# Side-chain swaps in a nanobody against a Sphingomonadaceae TonB family protein

Target, a TonB family protein or possibly one domain of it: MPEQSDVVPVQAPDDKKASALAAYQSQIWARIAARKPVGLHLSGVAMVRFVVGREGELVSVELSSSSGNTALDRLALRTVRNASPFAAPPMYVERDQLIFTIPFSFH

Starting nanobody (VHH): QVQLQESGGGLVQAGGSLRLSCAASGRTSSILAMGWYRQAPGKERELVATIYISGNKNYADSVRGRFTIARDNAKNTVYLQMNSLNPEDTAVYYCNADHRAGGLGLYQLYWGQGTQVTVSS

Co-folded model of the target and the binder:
Amino acid sequence: MPEQSDVVPVQAPDDKKASALAAYQSQIWARIAARKPVGLHLSGVAMVRFVVGREGELVSVELSSSSGNTALDRLALRTVRNASPFAAPPMYVERDQLIFTIPFSFH
Amino acid sequence: QVQLQESGGGLVQAGGSLRLSCAASGRTSSILAMGWYRQAPGKERELVATIYISGNKNYADSVRGRFTIARDNAKNTVYLQMNSLNPEDTAVYYCNADHRAGGLGLYQLYWGQGTQVTVSS
Repeated sequence: MPEQSDVVPVQAPDDKKASALAAYQSQIWARIAARKPVGLHLSGVAMVRFVVGREGELVSVELSSSSGNTALDRLALRTVRNASPFAAPPMYVERDQLIFTIPFSFH
Repeated sequence: QVQLQESGGGLVQAGGSLRLSCAASGRTSSILAMGWYRQAPGKERELVATIYISGNKNYADSVRGRFTIARDNAKNTVYLQMNSLNPEDTAVYYCNADHRAGGLGLYQLYWGQGTQVTVSS
């Protein structure tokens, strides 16, 4: 049986970069999820866009899409703001800032 | 990962129109939204338009009524129809996509390489 020795691994450093980024994304999500209020019955989904700087600072936070409910919108923005600051992004990320979107629903 | 390829930029006279295209390839099943940002010389990137998988759209105030974003879901391609262009619309236009971060309710924005739009007076 011939061996598959001709296959050259191409993505080893990129695999570690992808794993580090995925772990970072999970940390971002977990911090926000931990601060999300529970037990609310608000209709709609707010889309919050936020920017994380090179040192983990919250550079900006804004609605990218309103839920149609001012209370939900304000709560979503406050939840993200209260989760800051975040950990610094992995060194492998080439950009100075990372931009995220998170849907918020409360029910 | 998702890869984004822009096209359709160029030089146009004030009052004219252009249509930008952006094709997404790779892991496109996890895309929440696609859209456009732009960056004029000496300025920060700013939102132009976003279209969500739901069909909802969002526009910057400066382009509302002049620009239209549309998505061809079968081709994973987004279009920006730009009408009534003026010199203030001159910028590099970047396609972007919000891609799901694993199985989480978080999305990260990824960028294309950009396409130049120049509006002459």

The target site combines a helical surface, including Q25, I28 and W29, with strands bearing M47, R49, F50, S64, S65 and I99 through P103. The nanobody's CDR3 spans helix and strands, while CDR1 and CDR2 lie near target M47. Numbering is sequential along each chain and follows no antibody scheme.

All structures and binding effects here are computed, and none has been checked by experiment. Each variant is built from and compared with the working design, the best so far.

## Y52F and D98E

This pair is predicted to bind far worse than the starting design. Originally, Y52 in CDR2 rests against target M47 and S65 and hydrogen-bonds to S64, while D98 in CDR3 forms a salt bridge with target R49 and a hydrogen bond with T101. Glutamate keeps the charge, but its extra length may upset that geometry. The variant cannot be placed reliably, so neither swap can be singled out.

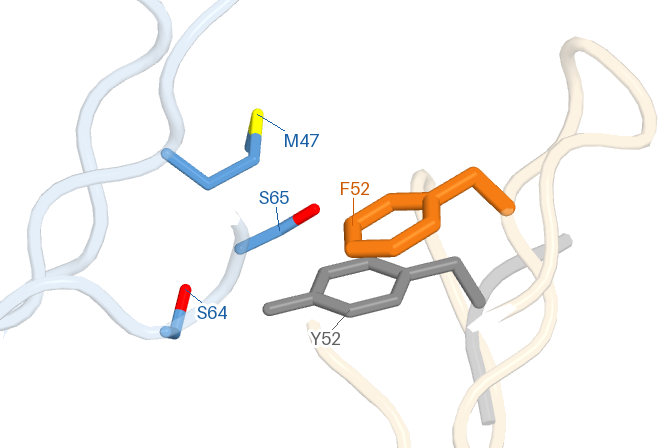
Y52F beside target M47, S64 and S65, with the old side chain in gray, the new in orange and target residues in blue. Dashes in these pictures mark polar contacts in a single prediction; the description keeps to bonds found in a majority of the models.

## G105K and L106M

Predicted affinity is much lower with these CDR3 swaps. Binder L106 nestles among target Q25, I28, W29, F50 and F100, a largely hydrophobic pocket. Methionine loses the F50 contact, and binder Y107 stops packing against target T101. Lysine, like the glycine it replaces, only grazes the target. Poorer pocket filling or lost backbone freedom could be responsible.

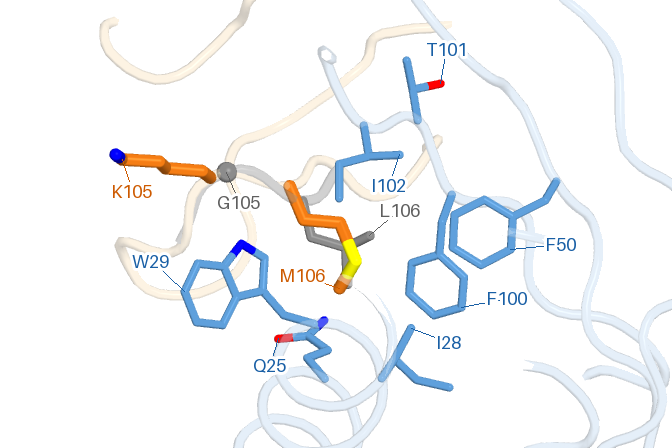
L106M and G105K with target Q25, I28, W29, F50 and F100.

## L106V and Y110N

The calculation strongly disfavors this variant and yields no dependable binding arrangement. Binder Y110 has no lasting target contact, so suspicion falls on shortening the pocket leucine, although an indirect effect of Y110N on CDR3 remains possible.

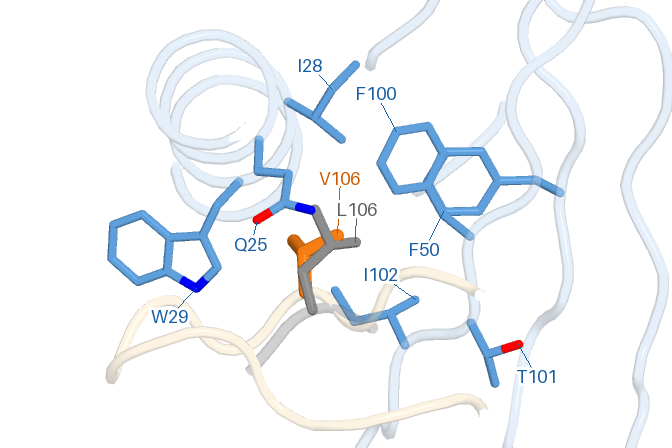
L106V among target Q25, I28, W29, F50 and F100.

## G105L and L106F

Together these swaps are predicted to bind much worse, and the modeled complex is uncertain. Phenylalanine is hydrophobic but may be too broad for the leucine's pocket. Replacing the neighboring glycine could also crowd or strain CDR3.

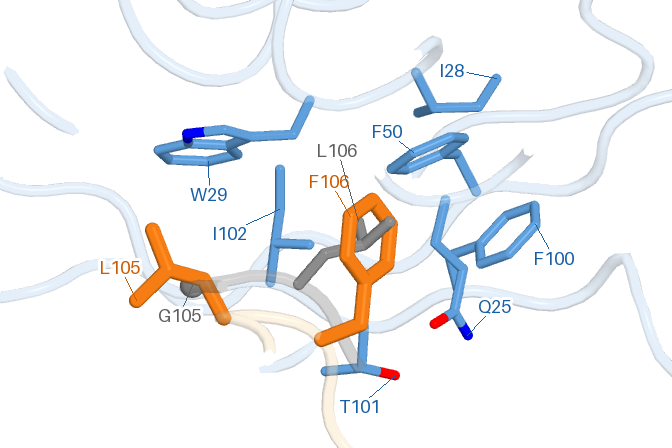
L106F and G105L near target I28, W29, F50 and F100.

## L106R and L109F

This combination is heavily disfavored by the calculation, with no trustworthy placement on the target. Arginine would bring charge into a nonpolar pocket, which is usually costly. Binder L109 in CDR3 lies against target I99 and shares a backbone hydrogen bond with it, an arrangement that a bulkier ring might disturb.

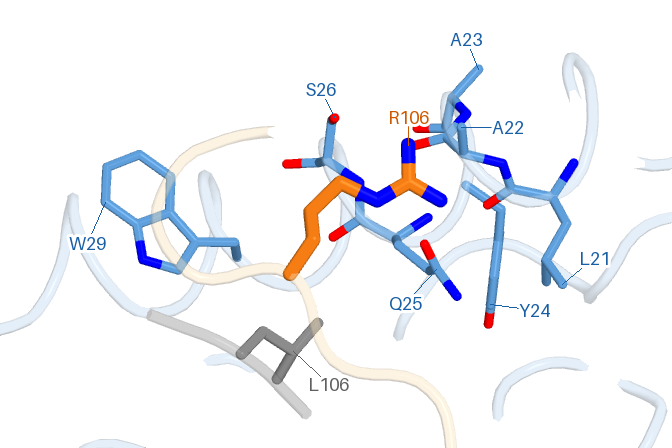
L106R, with the variant overlaid on the working design's pose, near target L21, Q25, S26 and W29.

## Y52F and A101V

Predicted affinity is higher, and both swaps enter the working design. Binder F52 gives up the hydrogen bond to target S64 but packs against M47, S64 and S65. In CDR3, V101 meets target Q25 as alanine did, with more nonpolar surface. Either swap could supply the gain. Because F52 is tolerated here, D98E becomes the likelier cause of the earlier Y52F and D98E result.

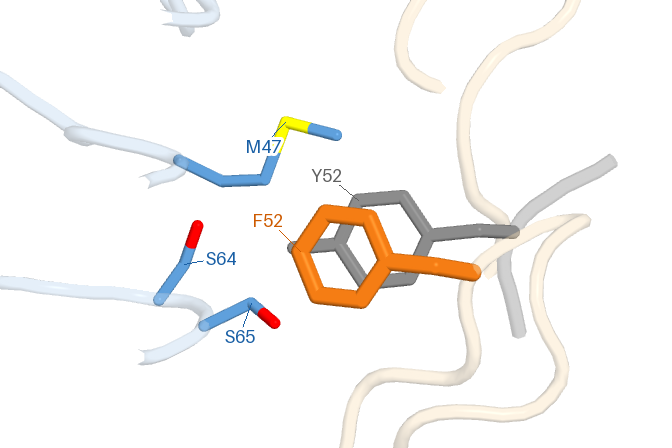
Y52F against target M47, S64 and S65.

## D98Y and Y107T

The variant is predicted to bind far worse, and its position on the target is unresolved. D98Y removes the charge that pairs with target R49. Binder Y107 in CDR3 lies over target T101 and P103 and makes a backbone hydrogen bond with T101. Threonine could keep that bond but would cover less surface, so both swaps may contribute.

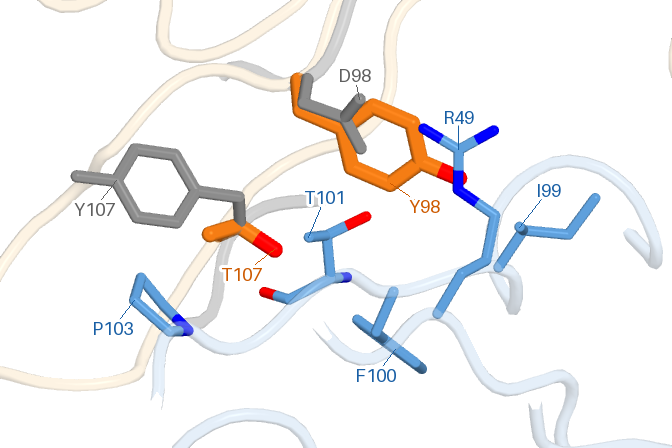
D98Y and Y107T, superimposed on the working design's pose, with target R49, T101 and P103.

## L106V

Alone, this swap gives much lower predicted affinity. Valine retains target W29 and F100 and gains I102, but loses Q25, I28 and F50. Binder Q108 also loses its packing against target Q97. Hydrophobicity is apparently insufficient without leucine's reach and shape.

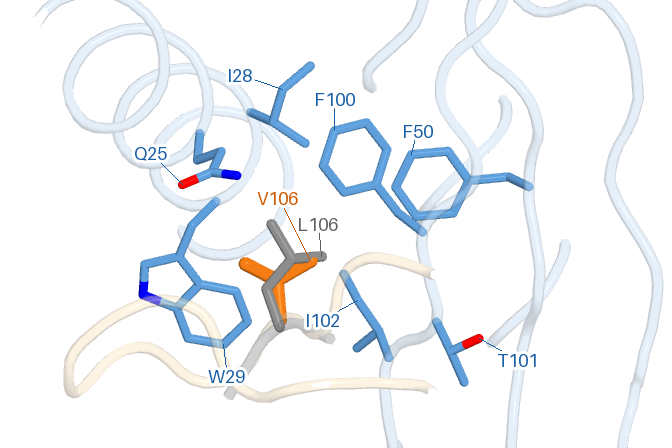
L106V with target Q25, I28, W29, F50, F100 and I102.

## F52G and N56V

The calculation disfavors these CDR2 swaps. Glycine abandons the ring's packing against target M47, S64 and S65, while binder position 56 only brushes S65 before and after. Elsewhere, binder Q108 loses its packing on target F100, and framework W111 releases target D96. Binder T50 gains a hydrogen bond to the target S64 backbone and binder D98 gains packing against target T101, but these seem not to compensate.

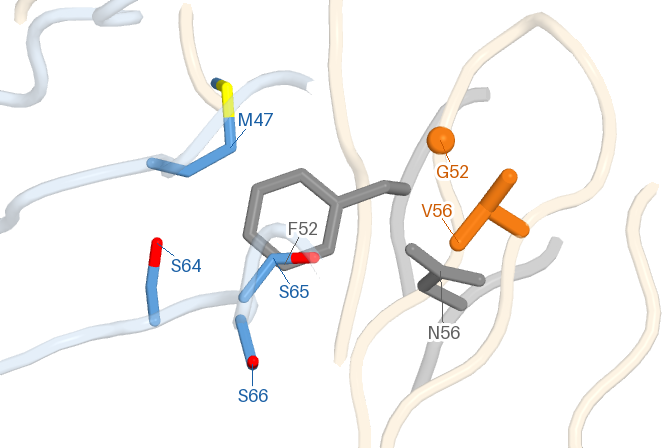
F52G and N56V beside target M47, S64, S65 and S66.

## L106H and Y107H

Predicted affinity is far lower with the two histidines, and no reliable complex emerges. A polar ring probably suits the leucine's pocket poorly, and at binder position 107 it would offer target T101 and P103 less surface than tyrosine does.

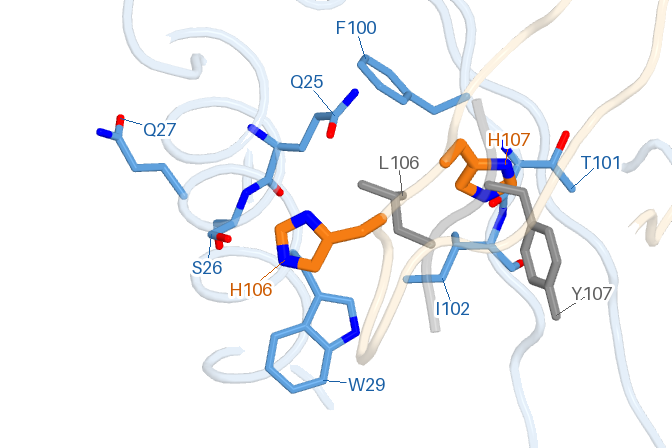
L106H and Y107H, overlaid on the working design's pose, near target Q25, W29, F100 and T101.

## L32Y and N56Q

This variant is predicted to bind much worse, and its contacts cannot be assigned with confidence. In the working design, L32 in CDR1 sits against target M47, a natural nonpolar pairing, whereas binder N56 hardly reaches target S65. Crowding by tyrosine is plausible but cannot be separated from the effect of glutamine.

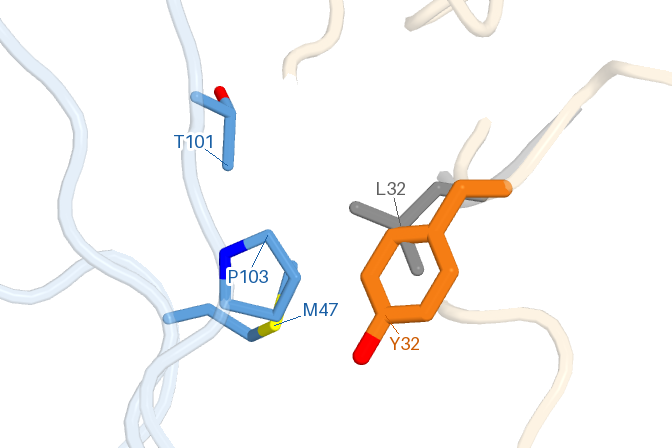
L32Y with target M47, T101 and P103.

## D98T and L109A

The pair is strongly disfavored by the calculation, which settles on no convincing arrangement. Threonine cannot form the salt bridge to target R49. Alanine could keep the backbone bond to target I99, but would probably lose much of leucine's packing against I99 and R49 in the working design.

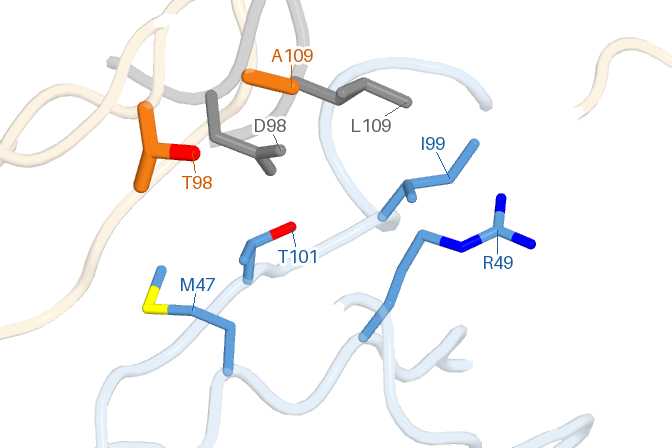
D98T and L109A near target M47, R49, I99 and T101.

## G103N

This CDR3 variant is predicted to bind better and becomes the working design. Neither glycine nor asparagine touches the target consistently, so the contacts do not explain the gain. An effect on loop conformation is one possibility.

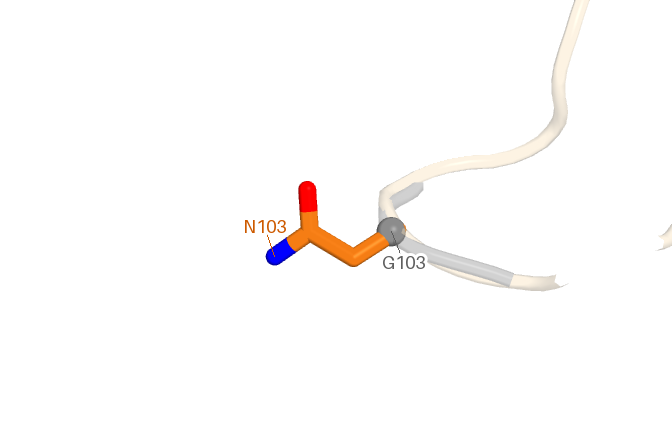
G103N, with no target residue near enough to be drawn.

## S54N and L104I

The calculation favors this pair, and both swaps are carried forward. In CDR2, N54 lightly touches target M47, where serine had no stable contact. In CDR3, I104 keeps leucine's packing against target W29 but loses S26. Binder L32 now also meets target T101, and binder N56 hydrogen-bonds to target S65. The gain may reflect this wider adjustment, and neither swap can be credited alone.

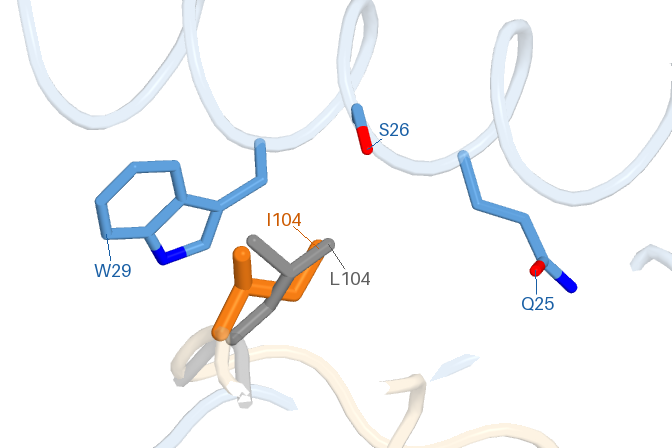
L104I beside target Q25, S26 and W29.

## Y107T

Predicted affinity is far lower with this single swap, and the nanobody has no well-defined placement. Since threonine has the same backbone groups, the likely loss is the ring that covers target T101 and P103.

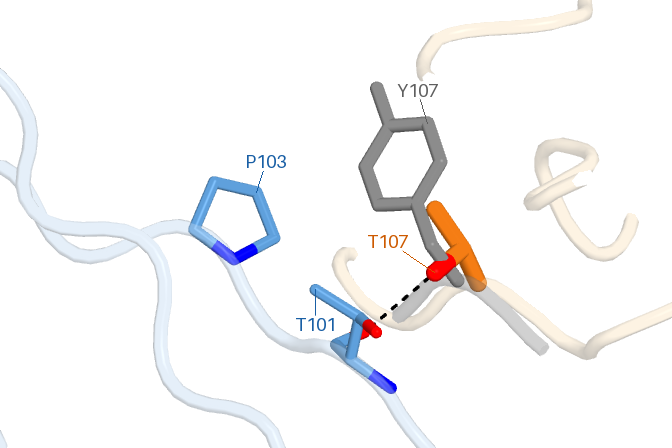
Y107T with target T101 and P103.

## Y107F

Predicted affinity is essentially unchanged, and the working design keeps tyrosine. Phenylalanine preserves both the backbone bond to target T101 and the packing against T101 and P103. The ring appears to matter, while the hydroxyl seems dispensable.

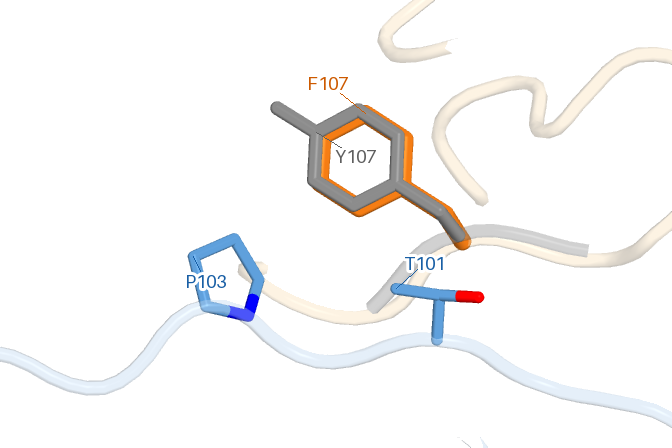
Y107F with target T101 and P103.

## Y52F, S54N, A101V, G103N and L104I combined

The best design overall carries these swaps. It is predicted to bind far better than the starting nanobody, with a confidently modeled interface.

Final nanobody: QVQLQESGGGLVQAGGSLRLSCAASGRTSSILAMGWYRQAPGKERELVATIFINGNKNYADSVRGRFTIARDNAKNTVYLQMNSLNPEDTAVYYCNADHRVGNIGLYQLYWGQGTQVTVSS

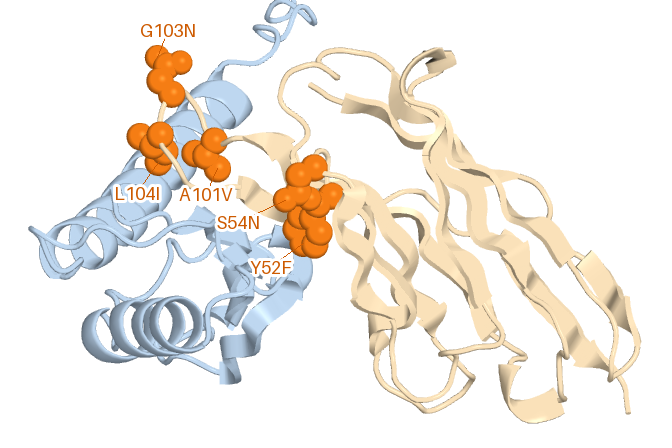
The whole final complex, with the target in pale blue, the binder in pale orange and side chains that differ from the start as orange spheres.

## What this target wants from a binder

The predictions favor a CDR3 with leucine at 106, filling the pocket around target I28, W29, F50 and F100, and tyrosine or phenylalanine at 107, covering target T101 and P103. Single swaps support both preferences. Backbone hydrogen bonds from binder 107 and 109 tie this loop to the target strand.

Paired swaps suggest, less directly, keeping aspartate at binder 98 opposite target R49, leucine at 109 against target I99, and both leucine at 32 and an aromatic ring at 52 near target M47. Binder positions 54, 101, 103 and 104 accept modest changes and appear to offer room for tuning.

The predictions argue against shortening binder L106 or removing the ring at 107. Every tested variant that replaces binder L106, D98, G105, L109 or L32 is strongly disfavored, although the last four change only alongside another swap.